Side-chain replacements in a minibinder for an Aerococcus HicB antitoxin

The starting design was a helical minibinder of 91 residues, set against a type II toxin-antitoxin system HicB family antitoxin from Aerococcus. All structures and outcomes here were computed, not measured.

Target sequence: MKKSYPALFYFDKEFDGYFISFPDLNDGATQGESISDALYMASEYLGIVLGDALESNKKIPQPSNINDLSLVENYPYKEDINWQDDYDMEKSFISMVVTDVSEYLNLDELVDVTVSIPVWAESLAEGDGFDLSKLLTEAISNKHSNI

Starting binder: SVKLVRKLILEFINDPNITEKELREVLNGNDLSKSARFALLFIYFVQKLKKRGSKINKGLQKFVVKVVEKAFSELGAEDEEVIKKLKKLLN

Computed backbone of the complex, before any changes:
Amino acid sequence: MKKSYPALFYFDKEFDGYFISFPDLNDGATQGESISDALYMASEYLGIVLGDALESNKKIPQPSNINDLSLVENYPYKEDINWQDDYDMEKSFISMVVTDVSEYLNLDELVDVTVSIPVWAESLAEGDGFDLSKLLTEAISNKHSNI
Amino acid sequence: SVKLVRKLILEFINDPNITEKELREVLNGNDLSKSARFALLFIYFVQKLKKRGSKINKGLQKFVVKVVEKAFSELGAEDEEVIKKLKKLLN
């Protein structure tokens, strides 16, 4: 179950690496020491936060359109005087971050549920070798995301 | 409750070896608000970063303090001692 959200990547001159902020996740934040590390850390952050929301039945917010975001306007602490002096804005960027949320869920914990389906649907699933548990899980995940 | 949230936050601040399994057990085994869950999640992230030898940048420090303060304020509380210990961890 793959999900994508835009994130803001600020190069912090003192840290010599990235402060990362997700505007759609309550300005949720992490950090990375290089571009590759920052993208990896952002993906891990996103997966754990969305996985927790899913396991706790919390609504997952819709991602912003990345084209509507600005490093200056969407900085989470704009009230800080001269905040831009802390960052190298030419090394800073905005990127989509993708994660596979299923990697951050309790995938090995199963529960048995009983459902009734039409005979024709069961026949198709049996004929094509579909795993009903997997299909149902994917359908639930897609419906919850509204995406 | 305030007492439960305070206890769990202090346990996470004081334990650099919290595992993801332990985090999930706490989050799933307690009835916590969204802000309290985020506070524990982000203290876990800080501990993980420090364990790999990373310093915590100022932006992430501000975020973690904000989330912990929100967890208490939603319960009608403030806890300056917990915030002081959190800031010590973040440095």
């Amino acid at each position: 179950m793959k999900k994508s959200y835009p994130a803001l990547f600020y190069f912090d001159k003192e840290f010599d690496g990235y402060f990362i902020s997700f505007p759609d996740l309550n300005d949720g934040a992490t950090q990375g020491e290089s571009i590759s590390d920052a993208l990896y850390m952002a993906s891990e952050y996103l997966g754990i936060v969305l996985g927790d929301a899913l396991e706790s039945n919390k609504k997952i917010p819709q991602p912003s359109n990345i084209n509507d975001l600005s490093l200056v306007e969407n900085y989470p602490y704009k009230e800080d005087i001269n905040w831009q002096d802390d960052y190298d804005m030419e090394k800073s960027f905005i990127s989509m971050v993708v994660t596979d949320v299923s990697e951050y869920l309790n995938l090995d914990e199963l529960v048995d549920v009983t459902v009734s389906i039409p005979v024709w649907a069961e026949s198709l699933a049996e004929g094509d070798g579909f795993d009903l548990s997997k299909l149902l899980t994917e359908a639930i995940s897609n419906k919850h995301s509204n995406i | 409750s305030v007492k439960l949230v305070r206890k769990l936050i202090l346990e996470f601040i004081n334990d650099p070896n919290i595992t993801e399994k332990e985090l999930r057990e706490v989050l799933n085994g307690n009835d916590l608000s969204k802000s309290a869950r985020f506070a524990l999640l982000f203290i876990y992230f800080v501990q993980k970063l420090k364990k790999r030898g990373s310093k915590i940048n100022k932006g992430l420090q501000k975020f973690v303090v904000k989330v912990v303060e929100k967890a208490f304020s939603e319960l009608g509380a403030e806890d300056e001692e917990v915030i002081k210990k959190l800031k010590k961890l973040l440095n």

The binder's third helix laid hydrophobic side chains on the target's Tyr45, Ile48 and Val49 and formed salt bridges with its Asp37, Glu44 and Asp52. The following loop and fourth helix covered the target strand around Gln31 and reached Tyr77. Each mutant was compared with its parent, the best design up to that point.

The first mutant paired Phe42Trp with Asn57Gly, and neither it nor the parent was predicted to be the better binder. Trp42 stayed on target Tyr45 and added a hydrogen bond to the Ala29 backbone. In the loop, glycine gave up side-chain contacts with target Phe15, Phe19 and Gln31 but kept the backbone bond to Gln31. Gain and loss may have cancelled.

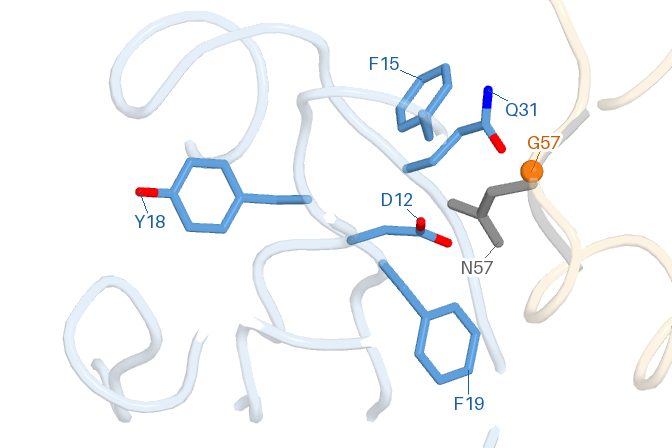
Asn57Gly near target Phe15, Phe19 and Gln31, with the old side chain gray, the new residue orange and target residues blue. These views use one predicted model apiece and draw its polar contacts as dashes; the text counts only contacts that most of the models share.

Leu41Tyr, in the third helix, was modelled as an equally effective binder. The larger ring rested on target Ile48 instead of Asp52, apparently an even trade.

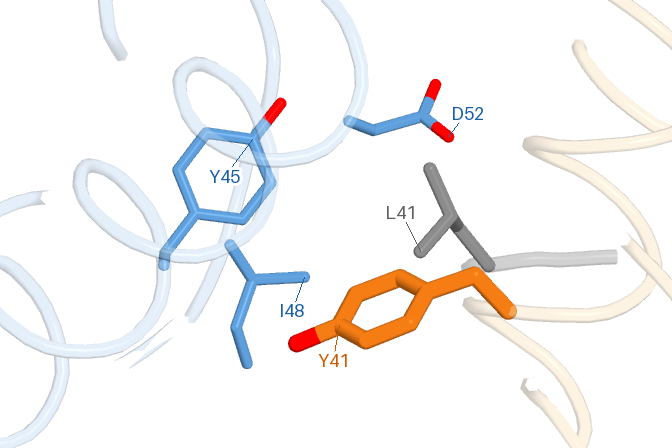
Leu41Tyr with target Tyr45, Ile48 and Asp52.

With Val82Ile, predicted binding was essentially unchanged. Neither side chain at this fifth-helix position made lasting contact with the target.

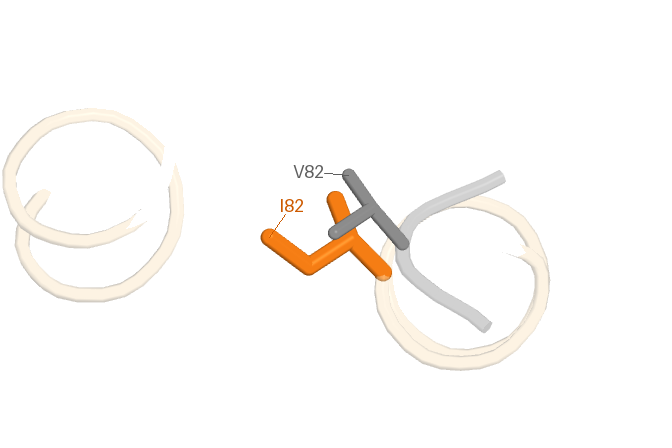
Val82Ile, with no target residue close enough to draw.

Between the parent and the mutant carrying Arg52Glu and Gly59Gln, the better predicted binder was the parent, by far. Arg52 had formed a salt bridge with target Asp37, and Gly59 a backbone hydrogen bond with target Tyr77. The mutant could not be placed reliably. Losing the positive charge at 52 or crowding at 59 could each have been responsible.

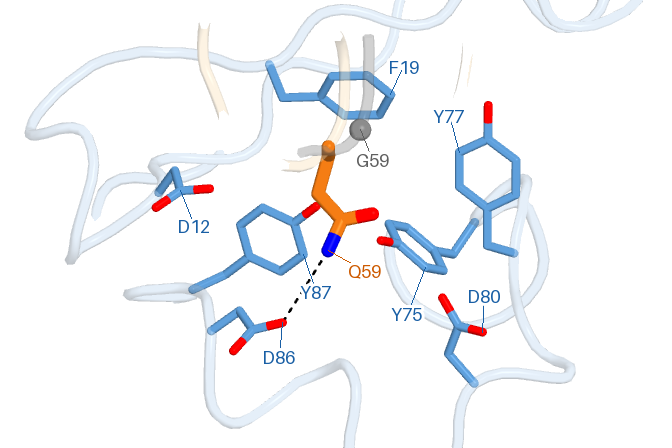
Gly59Gln with target Phe19, Tyr77 and Asp80.

Glu20Phe, in the second helix, was a stronger binder in the predictions and became the parent. Glutamate had only grazed target Tyr104, whereas phenylalanine packed against both Tyr104 and Ile48. That nonpolar patch probably suited a hydrophobic side chain better than a charge. Binder Asn28 also gained a hydrogen bond to target Glu55.

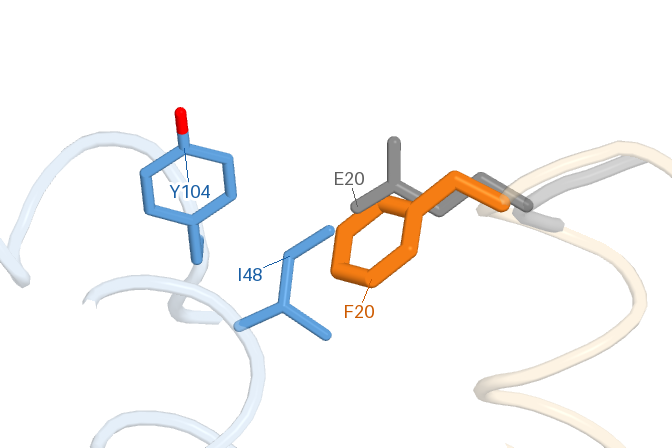
Glu20Phe with target Ile48 and Tyr104.

With Ser54Ala, computed binding was impaired. The loop serine had hydrogen-bonded to target Glu33, which alanine, lacking the hydroxyl, merely brushed. Binder Arg52 also came off target Met41, so the small polar link may have steadied its surroundings.

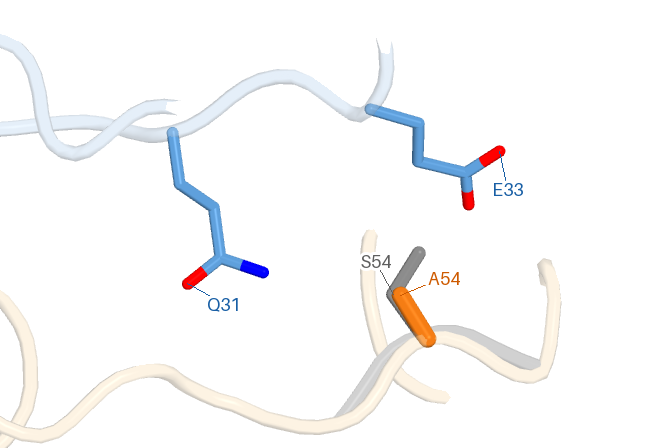
Ser54Ala with target Gln31 and Glu33.

Between the parent and the mutant with Asn57Met and Lys62Ile, the predictions favored neither. Met57 lost a side-chain hydrogen bond to target Gln31, kept the backbone one and spread onto target Gly17 and Tyr18. Ile62 still leaned on target Tyr77 but could not keep lysine's salt bridge to Asp80. Broader packing may have offset the polar losses.

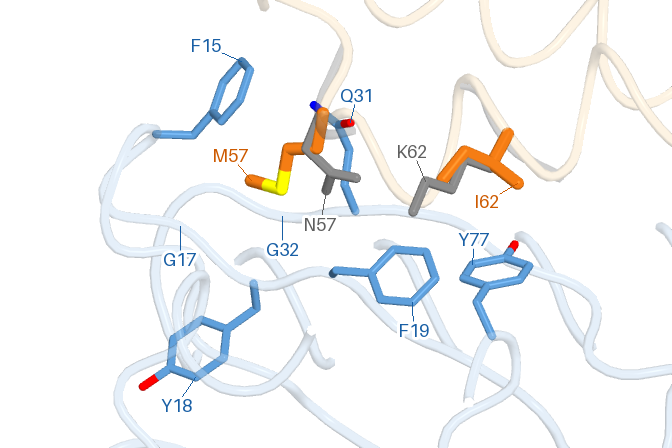
Asn57Met and Lys62Ile with target Phe15, Phe19, Gln31 and Tyr77.

Phe38Leu with Asn57Phe gave a weaker predicted binder. Position 38 touched the target only lightly before and after, while Phe57 kept just a trace of asparagine's contact with target Gln31. The binder shifted, and its Leu41, Phe42 and Leu49 lost their packing on target Asp52, Tyr45 and Gln31. A rigid ring may have fitted the loop poorly, though neither replacement was tested alone.

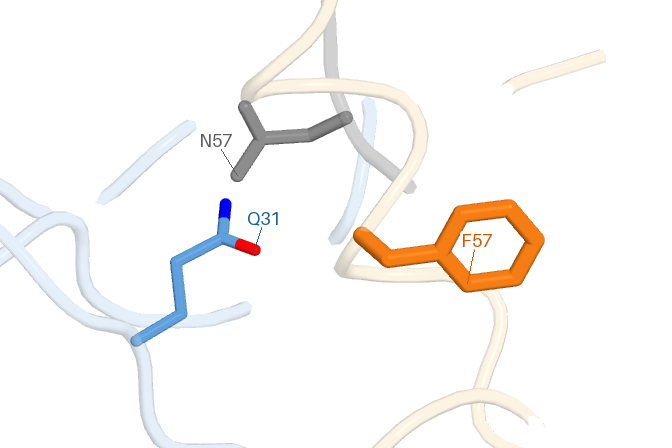
Asn57Phe near target Gln31, with the old binder laid onto the new pose.

With Arg24Tyr, modelled binding suffered. This second-helix position kept its contact with target Asn106 and added one with Glu55, but binder Asn28 lost its hydrogen bond to that glutamate, perhaps displaced by the ring. Binder Leu41 also moved from target Asp52 to Ile48 and Val49.

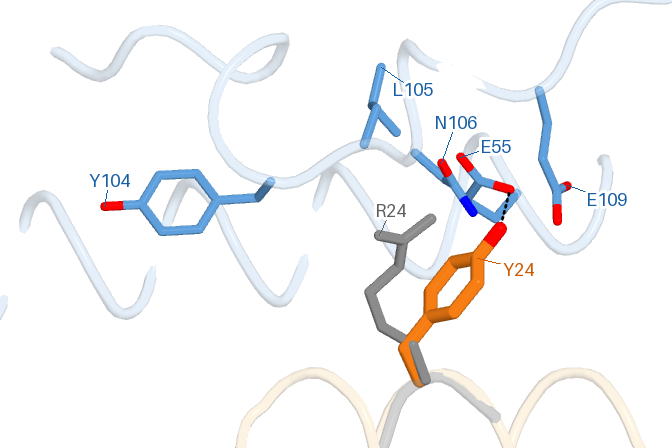
Arg24Tyr with target Glu55, Tyr104 and Asn106.

Of the parent and the Phe20Tyr mutant, neither was expected to bind better. Tyrosine preserved the packing on target Ile48 and Tyr104 and added a hydrogen bond to the Tyr104 backbone, suggesting that covering the patch was what counted.

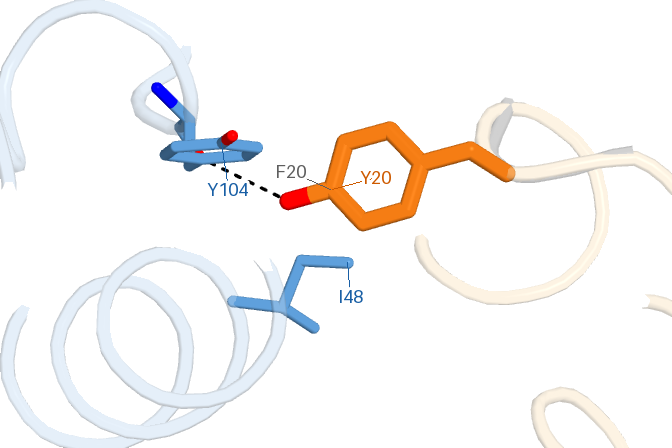
Phe20Tyr with target Ile48 and Tyr104.

Arg24Gln with Asn57Pro made a far weaker predicted binder, which sat differently on the target. Gln24 left target Asn106 and only skimmed Leu25 and Asn26, while Pro57 lay against target Met41, away from Phe15, Phe19 and Gln31. Proline restricts the backbone and has no amide hydrogen to donate, so it may have upset the loop, though Gln24 could share the blame.

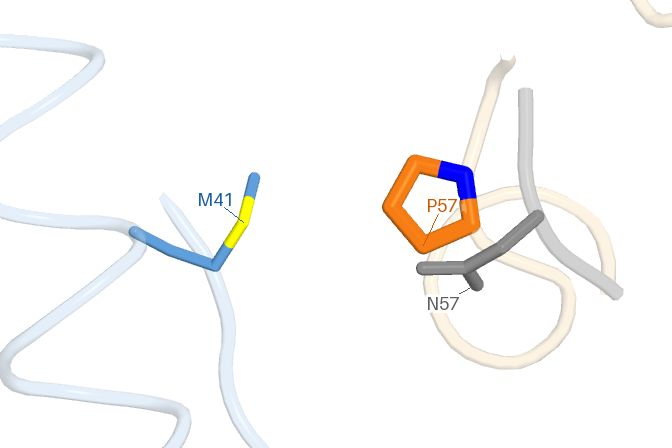
Asn57Pro near target Met41, with the old binder laid onto the new pose.

With Phe20Leu and Ser54Arg, computed binding stayed about level. Leucine still covered target Ile48 and Tyr104, so an aromatic ring seemed dispensable. Arg54 exchanged serine's hydrogen bond for salt bridges with target Glu33 and Asp37, while binder Arg52 lost its own to Asp37, as though one arginine had stood in for the other. Binder Arg24 gained contacts as Asn28 and Leu41 lost theirs.

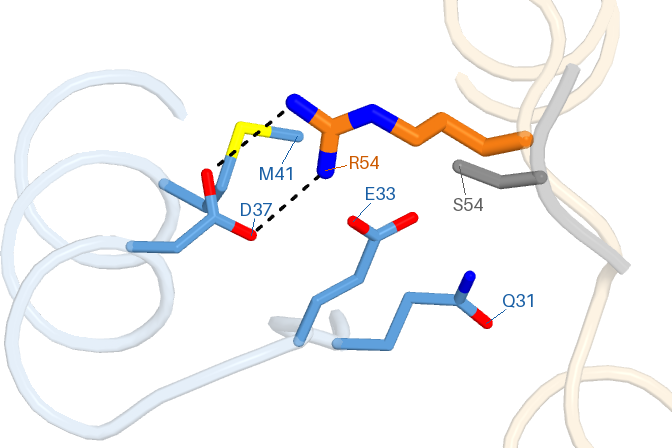
Ser54Arg with target Gln31, Glu33, Asp37 and Met41.

Of the parent and the Arg52Met mutant, the parent was by far the better predicted binder. Arginine, near the end of the third helix, had paired with target Asp37 and rested on Met41. The mutant took up another pose, with Met52 against target Tyr104. The charge pair had probably helped hold the binder in place.

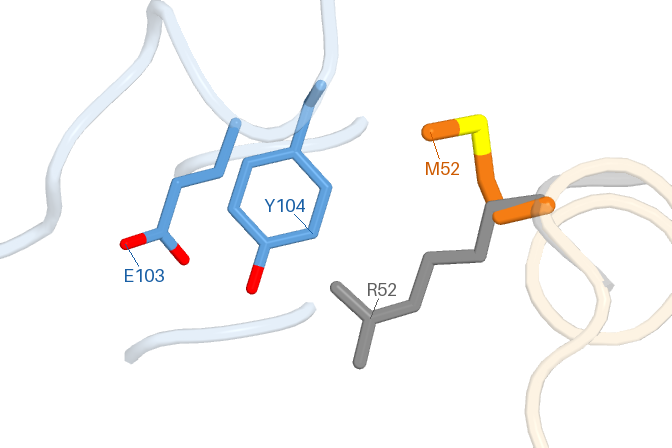
Arg52Met near target Glu103 and Tyr104, with the old binder laid onto the new pose.

The mutant combining Leu41Ile and Phe42Leu was modelled as a much stronger binder and became the parent. Ile41 kept leucine's contact with target Asp52 and added Ile48, while Leu42 remained on target Tyr45. Binder Leu27, Phe38 and Phe45 gained packing on target Asp52, Val49 and Met41, respectively, although binder Arg52 left Met41. The two aliphatic side chains may have let the third helix settle more snugly, but their separate contributions were unknown.

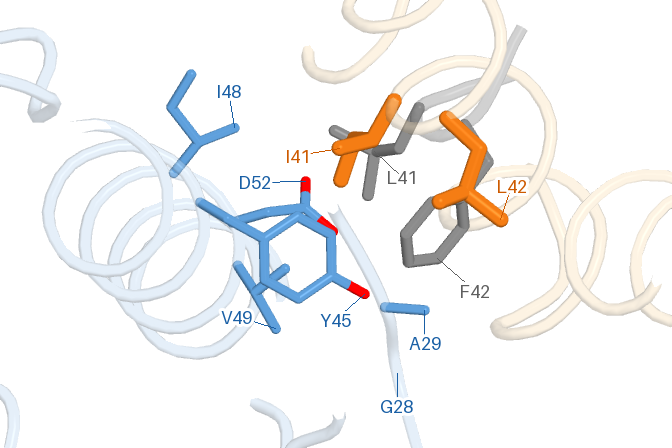
Leu41Ile and Phe42Leu with target Tyr45, Ile48, Val49 and Asp52.

With Lys34Asp and Phe63Val, predicted binding held steady. In the third helix, Lys34 had hardly reached target Asn26, whereas Asp34 formed a salt bridge with target Lys58. In the fourth, Val63 stayed on target Ala29 and traded Asp27 and Gly28 for packing on Phe19 and Tyr77. Binder positions 59 and 63 both lost backbone hydrogen bonds to that tyrosine, possibly cancelling the gains.

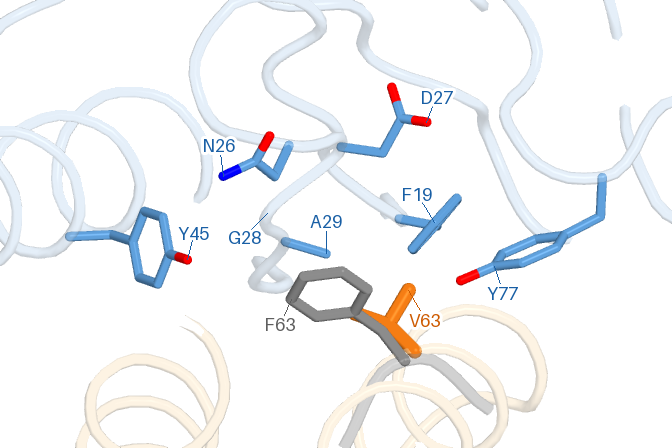
Phe63Val with target Phe19, Asp27, Gly28, Ala29 and Tyr77.

Between the parent and the mutant with Asn28Val and Phe38Tyr, neither had the edge in computed binding. Valine lost the hydrogen bond to target Glu55 and scarcely touched it, while tyrosine took over phenylalanine's place on target Val49. That hydrogen bond appeared to matter little here.

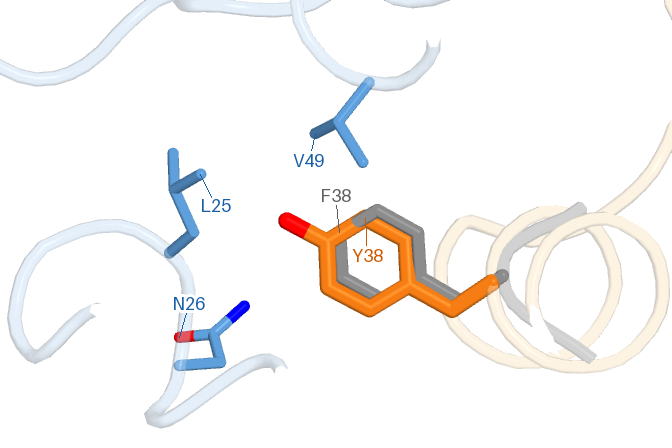
Phe38Tyr with target Leu25, Asn26 and Val49.

Lys58His, at the start of the binder's fourth helix, was expected to bind about as well as the parent. Salt bridges with target Glu14 and Asp86 gave way to a hydrogen bond with Glu14 and packing on Phe15, which seemingly made up the difference.

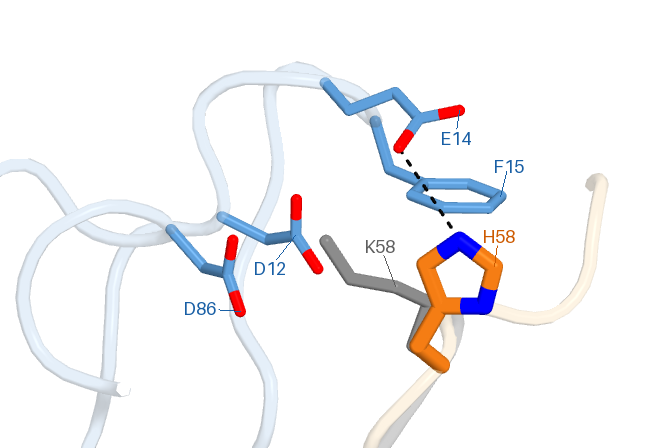
Lys58His with target Glu14, Phe15 and Asp86.

The best design overall carried Glu20Phe, Leu41Ile and Phe42Leu. It was predicted to bind far better than the start, through a confidently modelled interface.

Final binder: SVKLVRKLILEFINDPNITFKELREVLNGNDLSKSARFALILIYFVQKLKKRGSKINKGLQKFVVKVVEKAFSELGAEDEEVIKKLKKLLN

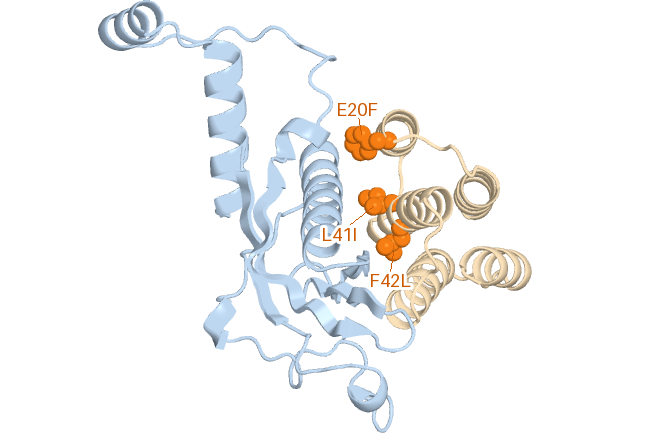
The final complex, with the target pale blue, the binder pale orange and the side chains that differ from the start as orange spheres.

Against this target, the predictions favored a hydrophobic center with polar anchors around it. Binder position 20 needed a sizeable, largely nonpolar side chain over target Ile48 and Tyr104, and phenylalanine, tyrosine and apparently leucine all served. Binder Ile41 and Leu42 were the preferred pair over target Tyr45 and Ile48, flanked by binder Phe38 and Phe45. At the acidic edge, the predictions favored Arg52 facing target Asp37 and a hydrogen-bond donor or positive charge at 54 facing target Glu33. Binder Arg37 and Lys48 also formed salt bridges but were never varied.

The things to avoid were removing the charge at 52, alanine at 54 and tyrosine at 24. Phenylalanine and proline at 57 were suspect too, while glycine and methionine seemed tolerated, though each came with another replacement. Binder positions 28, 34, 58, 62 and 63 appeared more forgiving, mostly on the evidence of paired replacements, but the changes tried there brought no predicted gain.